Nanobody edits against a coral CARD protein

The target is a caspase recruitment domain (CARD) protein from a stony coral (Scleractinia), and the sequence may cover only one domain of it.

Target sequence: MDREERDLISENITQLVEDVIPVDMLPYLPCLTKSDKEKIKCEETNHGSMRAAQELIDRLFRRRNSFRQFIEALCETGCRHLAEQLCPLQFHEGNEQENVIRDERDDRTQGMIVADFSTQIALDDVNQA

Starting nanobody (VHH, 118 residues): QVQLQESGGGLVQPGGSLRLSCIASGRWSDIMAVGWFRQVPGKERTFVSGINLFIDSEYYVNSVKGRFTISRDRAKNTVYLQMNSLKPEDTAVYYCAAASIFKKKAYWGQGTQVTVSS

Backbone model:
Amino acid sequence: MDREERDLISENITQLVEDVIPVDMLPYLPCLTKSDKEKIKCEETNHGSMRAAQELIDRLFRRRNSFRQFIEALCETGCRHLAEQLCPLQFHEGNEQENVIRDERDDRTQGMIVADFSTQIALDDVNQA
Amino acid sequence: QVQLQESGGGLVQPGGSLRLSCIASGRWSDIMAVGWFRQVPGKERTFVSGINLFIDSEYYVNSVKGRFTISRDRAKNTVYLQMNSLKPEDTAVYYCAAASIFKKKAYWGQGTQVTVSS
Repeated sequence: MDREERDLISENITQLVEDVIPVDMLPYLPCLTKSDKEKIKCEETNHGSMRAAQELIDRLFRRRNSFRQFIEALCETGCRHLAEQLCPLQFHEGNEQENVIRDERDDRTQGMIVADFSTQIALDDVNQA
Repeated sequence: QVQLQESGGGLVQPGGSLRLSCIASGRWSDIMAVGWFRQVPGKERTFVSGINLFIDSEYYVNSVKGRFTISRDRAKNTVYLQMNSLKPEDTAVYYCAAASIFKKKAYWGQGTQVTVSS
């Protein structure tokens, strides 16, 4: 896994280890070896799901092409909200303090959340596709 | 670097349809998301629709829901915006933008004019 991808995961590590379902993700992670998968299962059995999540992330960091597979596995295991947090819909114009995508379910304020057009505009209006 | 090219703009009557295309050249595999924005002269550029290419989620502002459809063709590195039931208020310059997971800045196209008039 590339350094920038590892940094992104590490910035979100607390929520990831609390919410991911490590053993359920394994079928969607062909980047992991059989030994990796057995270690993760062992950690869940012996030490619980948060330890298994930490082991999962450590093993993913060691493998090539693991980031996109991790994002897809999150979507397949009911953790789409984590995939959206790691990969938000944002279009920056050079400001490093960025606005995040917002849900437009509030009908009085949707489309009004524009931090700065010269900086970034991001809207989240979920089409249930 | 990624370069974007929009096409498919033009003049159409109210109730008509257009399909915009955004073709990317360069390192497409690093592109996480593509969005369509529109700008009316003298106003700020506003979001219209977007697609997250990693999670295949589609996003629309309320004013275009049910009328506009965003899609992609993976083989052609192209994102489409199908615009149906066009209204005069949809008249604008339409821009596509691409966001990379590794870049702070989005890539922007040059824009394509869409004019809806009787």

The site combined a helical surface, including target Glu5, Leu8, Phe67, Arg68, Cys75 and Glu84, with a loop from Cys87 to Glu93 and residues near the C-terminus. Both chains are numbered sequentially, without an antibody numbering scheme. All structures and binding outcomes here were computed, and none was measured. Each mutant was made from the best design so far, called the current lead, and compared with it.

1. A106T was favored by the calculation. In the binder's CDR3, Ala106 had rested on target Phe91 and formed a backbone hydrogen bond with His92. Threonine packed against both and still bonded to the His92 backbone. The pose shifted, with binder Trp108 also bonding to that backbone and binder Lys105 leaving target Gly94. A small, branched side chain probably fitted the loop more snugly. This mutant became the current lead.

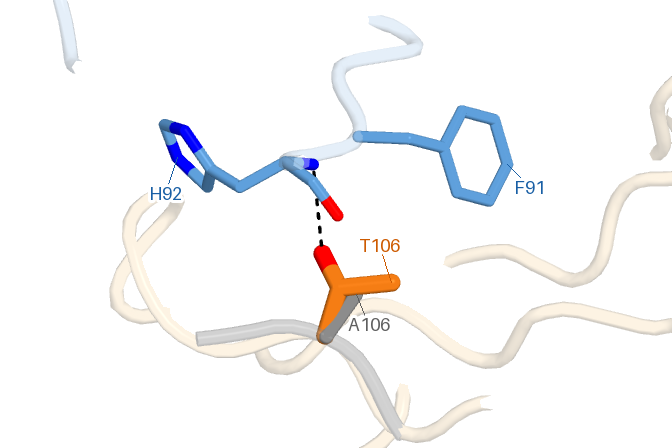
A106T beside target Phe91 and His92, with the old binder laid onto the new pose, the old side chain in gray, the new one in orange and target residues in blue. The close-ups each come from a single predicted structure, whose polar contacts are dashed; a bond that most other predictions lack is treated as absent in the text.

2. F54W gave a better predicted binder. This CDR2 residue lay against target Phe67, Arg68 and Cys87 both before and after, so the larger indole ring may simply have covered the same patch more fully. Binder Glu58 and Lys65 also picked up contacts with target Ala129 and Asp125, respectively. The edit was carried forward.

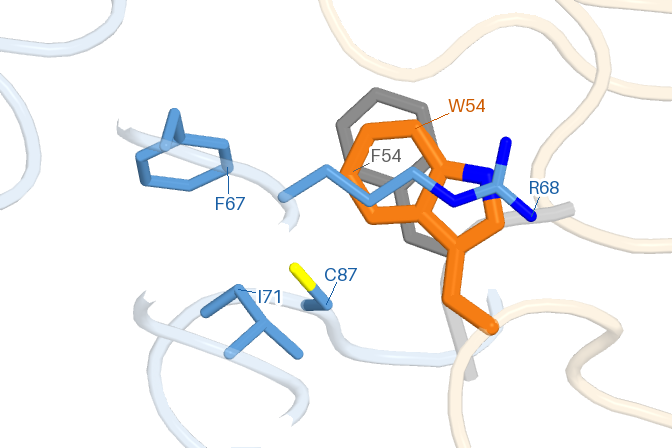
F54W with target Phe67, Arg68, Ile71 and Cys87.

3. N52M+Y59F+T106N was strongly disfavored by the calculation. Binder Asn52 had hydrogen-bonded to the backbone of target Cys87, Tyr59 had lain on Leu89 and Ile121, and Thr106 had held Phe91 and His92. The mutant could not be placed reliably, so its contacts were unknown. Methionine cannot reproduce asparagine's hydrogen bond, a plausible cost, but no edit was tested alone.

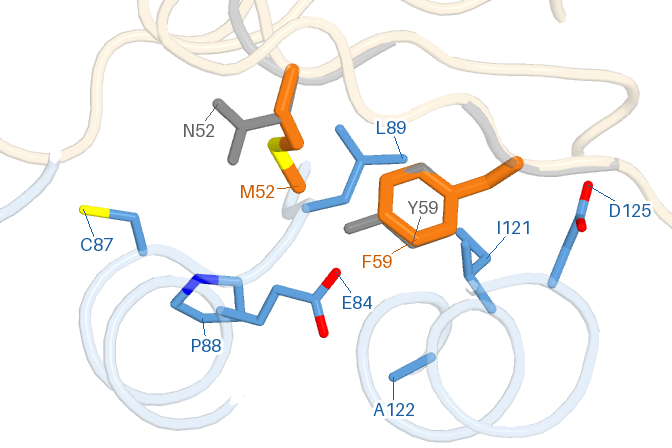
Y59F and N52M laid onto the earlier design's pose, near target Cys87, Pro88, Leu89 and Ile121.

4. V34F+E58F+A97S was inferior by the score. Binder residue 34 only grazed target Phe91 in either form, and Ser97 packed on that ring as alanine had. In a shifted pose, binder Phe58 gave up glutamate's contact with target Ala129 and merely brushed Asp106 and Asp125, while Lys65 left Asp125. Neither added ring found a real pocket, though the loss could not be assigned to one edit.

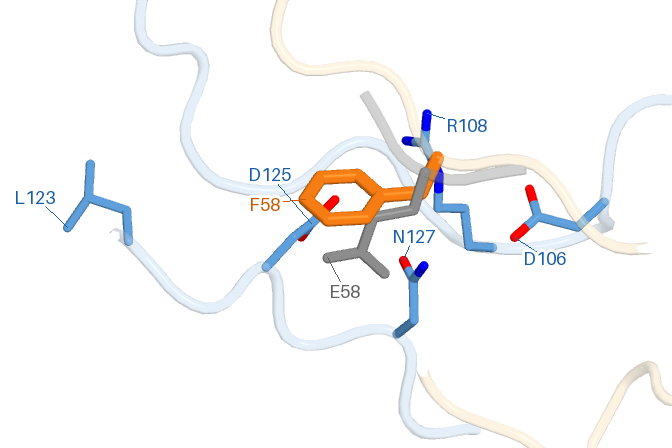
E58F near target Asp106 and Asp125, with the old binder laid onto the new pose.

5. S57N made a poorer predicted binder. Ser57 in CDR2 had scarcely reached target Arg80 and Glu84, whereas asparagine hydrogen-bonded to both. Binder Lys65 lost its contact with target Asp125. The contacts did not readily explain the result, but bonds to exposed charged groups may fail to repay the cost of displacing water.

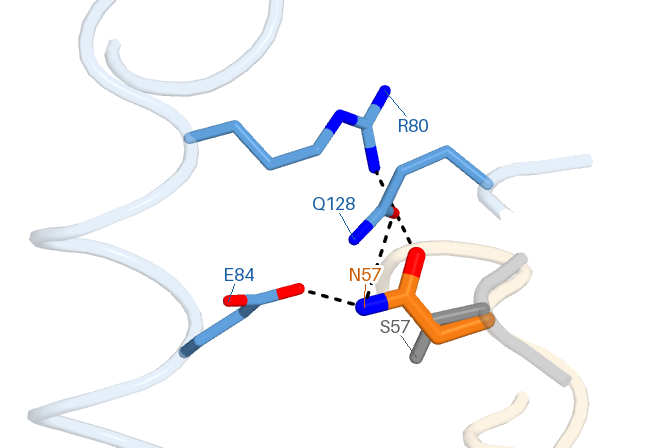
S57N with target Arg80, Glu84 and Gln128.

6. A97W+T106H was expected to hurt badly. Binder Trp97 kept alanine's contact with target Phe91 and added Phe117, but the nanobody bound in a different pose. Its His106 lost threonine's packing and hydrogen bond at Phe91 and His92, and only skimmed target Val114. Two enlarged side chains probably left too little room for the loop in its former position.

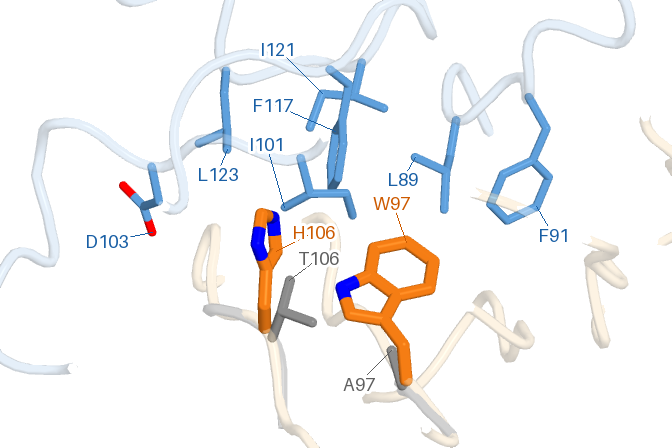
T106H and A97W near target Leu89, Phe91 and Phe117, with the old binder laid onto the new pose.

7. T106L was far inferior by the score. Unlike threonine, leucine made no lasting contact with the target. As the pose shifted, binder Phe47 left target Leu89, and the C-terminal contacts of binder Glu58 and Lys65 disappeared. Binder Ser29 gained a backbone hydrogen bond to target Arg68, but binder Arg74 came close to that same positive charge. This single edit suggested that position 106 needed a compact side chain, and that greater hydrophobicity was no substitute.

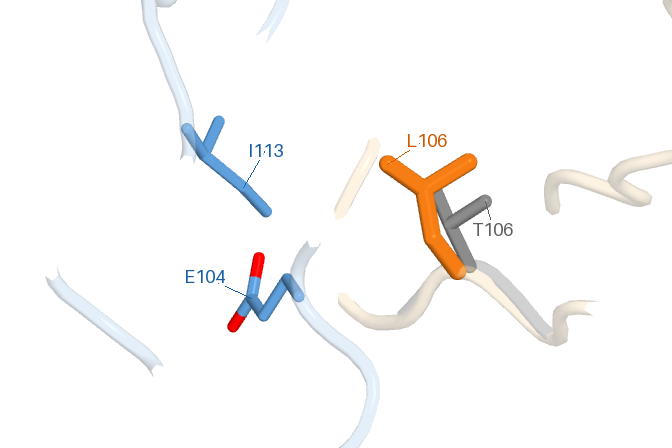
T106L with target Glu104 and Ile113, the old binder laid onto the new pose.

8. A99G left predicted binding about the same. Ala99 in CDR3 had packed on target Phe91, while glycine barely reached Gln90 and Phe91. The pose shifted, and binder Trp54, Glu58 and Lys65 lost target Cys87, Ala129 and Asp125, respectively. The alanine methyl apparently contributed little, and the current lead was retained.

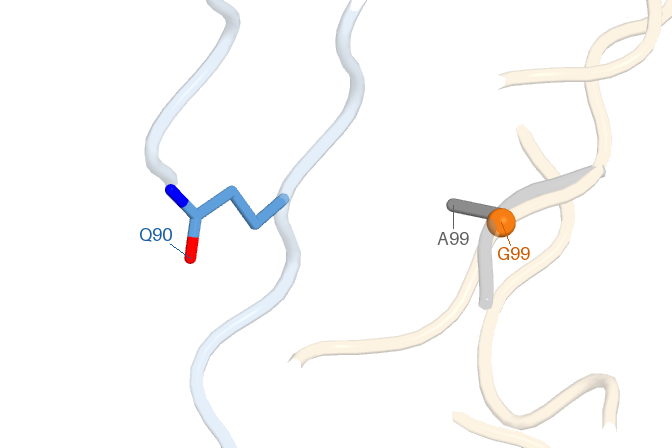
A99G beside target Gln90, with the old binder laid onto the new pose.

9. G35D produced a much poorer predicted binder. Gly35 in CDR1 had only just touched target Phe91. Aspartate packed on that ring and hydrogen-bonded to target His92, but in a different pose. Glycine probably left room for Phe91, and a carboxylate would be both an obstacle and a poor neighbor for a nonpolar ring.

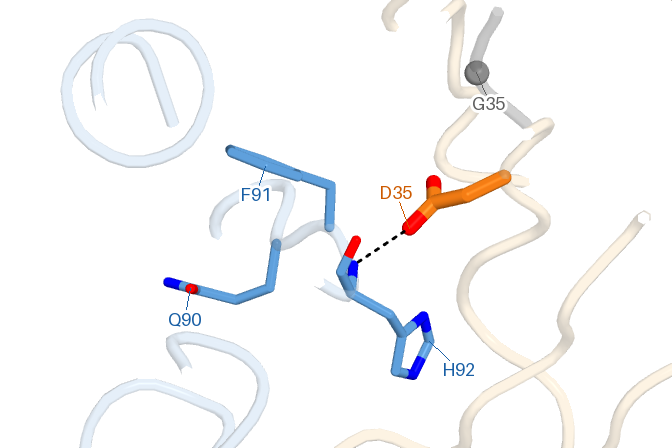
G35D with target Gln90, Phe91 and His92.

10. G35V+Y59D was disfavored by the calculation. Binder Val35 packed on target Phe91 and Phe117, while Asp59 traded tyrosine's contacts with Leu89 and Ile121 for Phe91. The pose again changed, consistent with even an uncharged side chain crowding position 35. Replacing an aromatic ring with a charge beside Leu89 could equally have contributed.

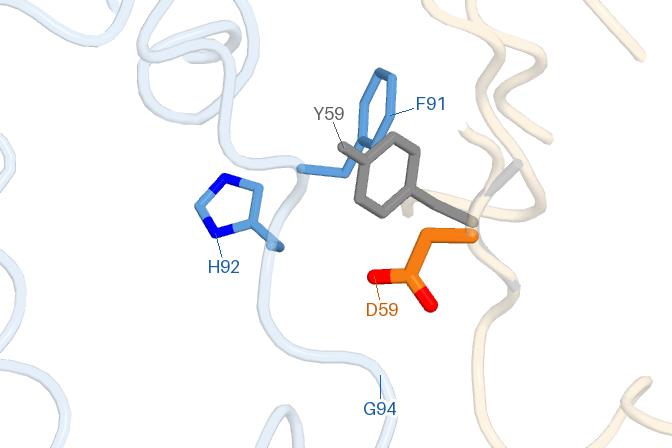
Y59D near target Phe91, His92 and Gly94, with the old binder laid onto the new pose.

11. I51N+Y59F was expected to hurt. Binder residue 51 had little contact with target Leu89 before or after. Phe59 stayed on Leu89 but exchanged Ile121 for Val126 and Gln128, and the shifted binder lost its contacts from Trp54 to Cys87, Glu58 to Ala129 and Lys65 to Asp125. Position 51 usually faces a nanobody's core, so asparagine may have unsettled CDR2, although the missing tyrosine hydroxyl could not be ruled out.

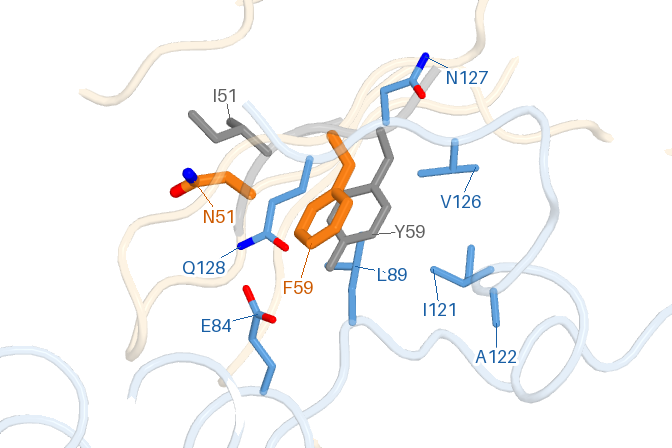
Y59F and I51N with target Leu89, Ile121, Val126 and Gln128.

12. K105E was essentially level by the score. Neither lysine nor glutamate at this CDR3 position kept a stable contact with the target, although the pose shifted. The charge reversal probably mattered little because the side chain had no partner. It was not kept.

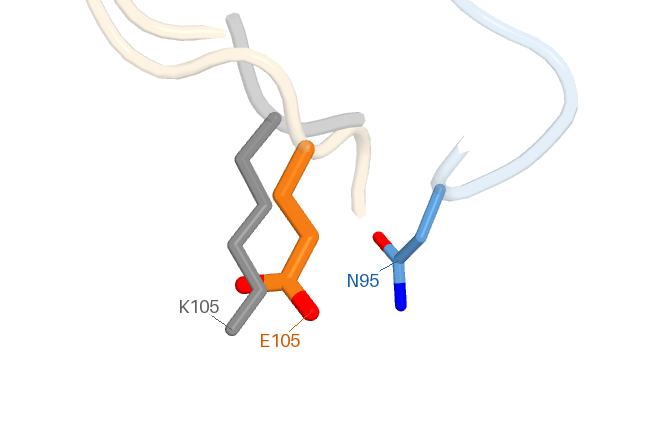
K105E near target Asn95.

13. G50S+S57T+Y59V was a far poorer predicted binder. In the current lead, Gly50 had lightly touched target Leu89, Ser57 had sat at the edge of Arg80 and Glu84, and Tyr59 had covered Leu89 and Ile121. No dependable pose emerged for the mutant. Crowding at position 50 or loss of the ring at 59 might have disturbed the packing around Leu89, but these effects were not separated.

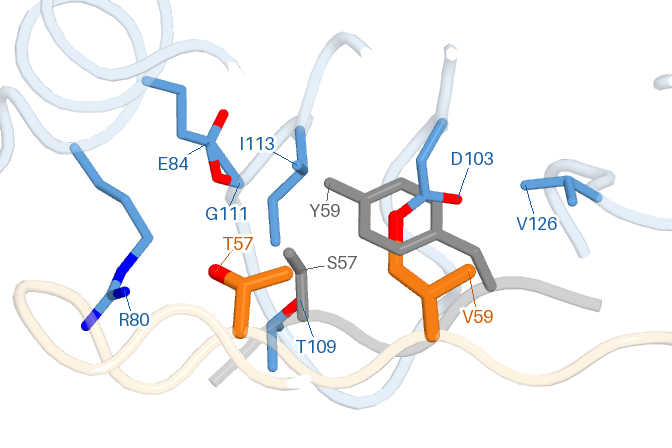
Y59V and S57T with target residues including Arg80, Glu84 and Val126.

14. I55N was heavily disfavored by the calculation. Ile55 in CDR2 had packed against Cys75 and Glu84 on the target's helices, and with asparagine there was no convincing pose at all. The two side chains are similar in size, so the likely problem was putting a polar amide where a hydrophobic contact was needed.

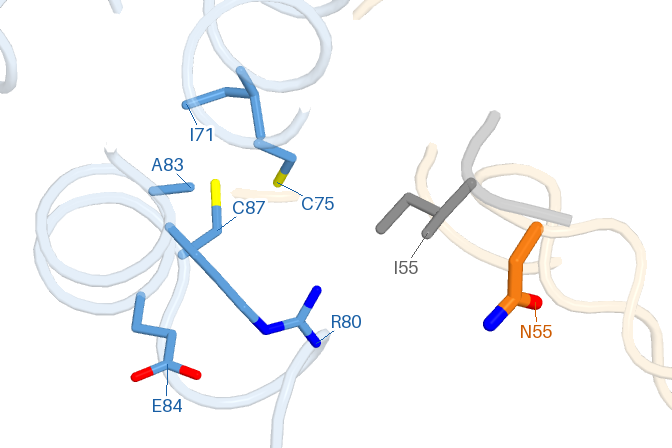
I55N with target Ile71, Cys75, Arg80, Ala83 and Glu84.

15. F102Y was expected neither to help nor to hurt. Phe102 in CDR3 had touched target Glu4, Glu5, Leu8 and Phe67. Tyrosine kept the glutamates and hydrogen-bonded to Glu5, but left the nonpolar pair. Binder Lys103 gained a backbone hydrogen bond to target Glu4, while binder Ala33, Glu58 and Lys65 lost contacts. Gains and losses seemed to cancel, and the current lead stayed.

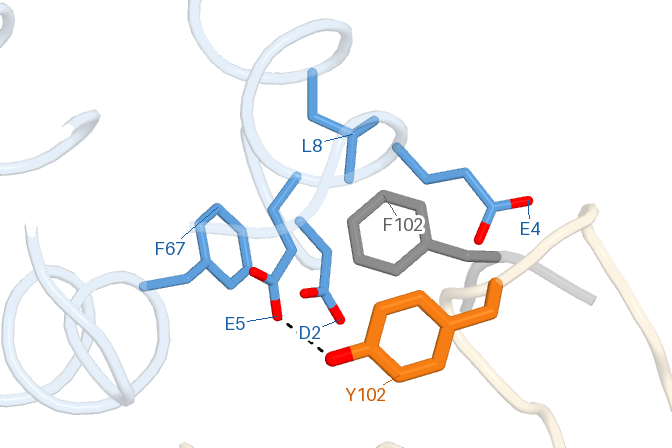
F102Y with target Glu4, Glu5, Leu8 and Phe67.

16. M32Y+A99S+I101W was superior by the score. In CDR1, Tyr32 kept methionine's packing on target Cys87 and added hydrogen bonds to the backbone of Pro88 and Gln90. Binder Ser99 exchanged packing on Phe91 for a bond to the Gln90 backbone. Binder Ile101 had by then touched only Cys87, whereas tryptophan also covered Glu5, Leu8 and Phe67 and hydrogen-bonded to Glu5. In the shifted pose, binder Phe102 let go of target Glu4 and Glu5, and Lys65 of Asp125. Broader packing and bonds to the loop backbone plausibly outweighed these losses, though no single edit could take the credit. All three were carried forward.

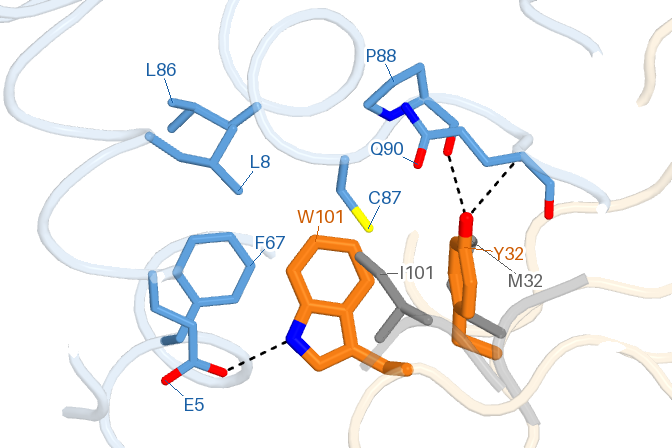
I101W and M32Y with target Glu5, Leu8, Phe67, Cys87, Pro88 and Gln90.

17. V34M+F102V was expected to help. Binder Met34, like valine, only grazed target Phe91. Binder Phe102 had retained just a faint contact with target Glu5, and valine had no consistent partner. The contacts did not explain the gain, which might have come from packing within the nanobody. Both edits were kept.

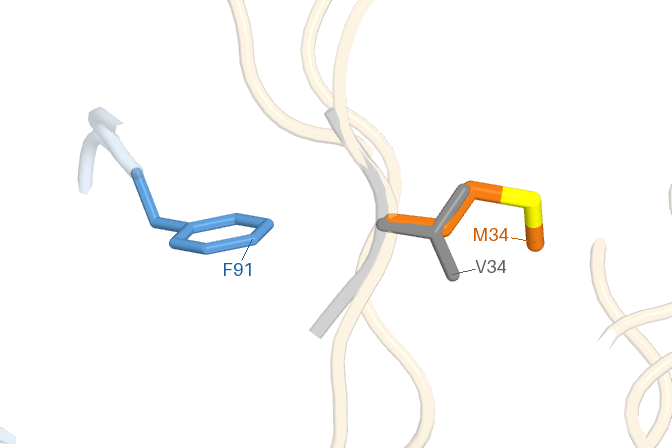
V34M beside target Phe91, with the old binder laid onto the new pose.

The best design overall was this last mutant, M32Y+V34M+F54W+A99S+I101W+F102V+A106T relative to the start. It was a far better predicted binder than the starting nanobody, with a confidently modelled interface.

Final sequence: QVQLQESGGGLVQPGGSLRLSCIASGRWSDIYAMGWFRQVPGKERTFVSGINLWIDSEYYVNSVKGRFTISRDRAKNTVYLQMNSLKPEDTAVYYCAASSWVKKKTYWGQGTQVTVSS

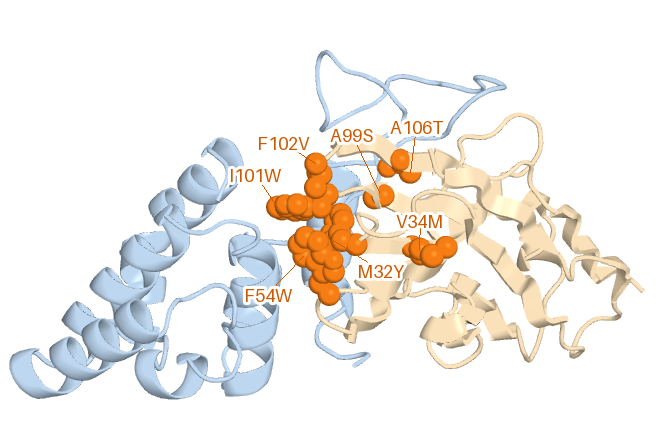
The whole final complex, with the target in pale blue, the binder in pale orange and side chains that differ from the start as orange spheres.

For this target, the predictions favored a binder that gripped the Cys87 to His92 loop by both its side chains and its backbone. Target Phe91 sat against binder Ala33, Phe37, Ala97 and a compact Thr106, with Gly35 apparently leaving it room, while binder Phe47 and Tyr59 covered Leu89. Binder Tyr32, Asn52, Ser99, Thr106 and Trp108 supplied hydrogen bonds to the loop backbone. On the helices, the preferred design placed large aromatics at binder positions 54 and 101 around target Phe67, and a hydrophobic Ile55 against Ile71, Cys75 and Ala83.

The calculations argued against aspartate at binder position 35, leucine at 106, and asparagine at 55 or 57. Bulk at 97 and replacements of Asn52 or Tyr59 also fared poorly, but only in combination with other edits. Position 105 tolerated charge reversal, and 102 needed no ring once Trp101 covered the neighboring patch. New contacts alone did not ensure better predicted binding, especially when the nanobody had to adopt a different pose to make them.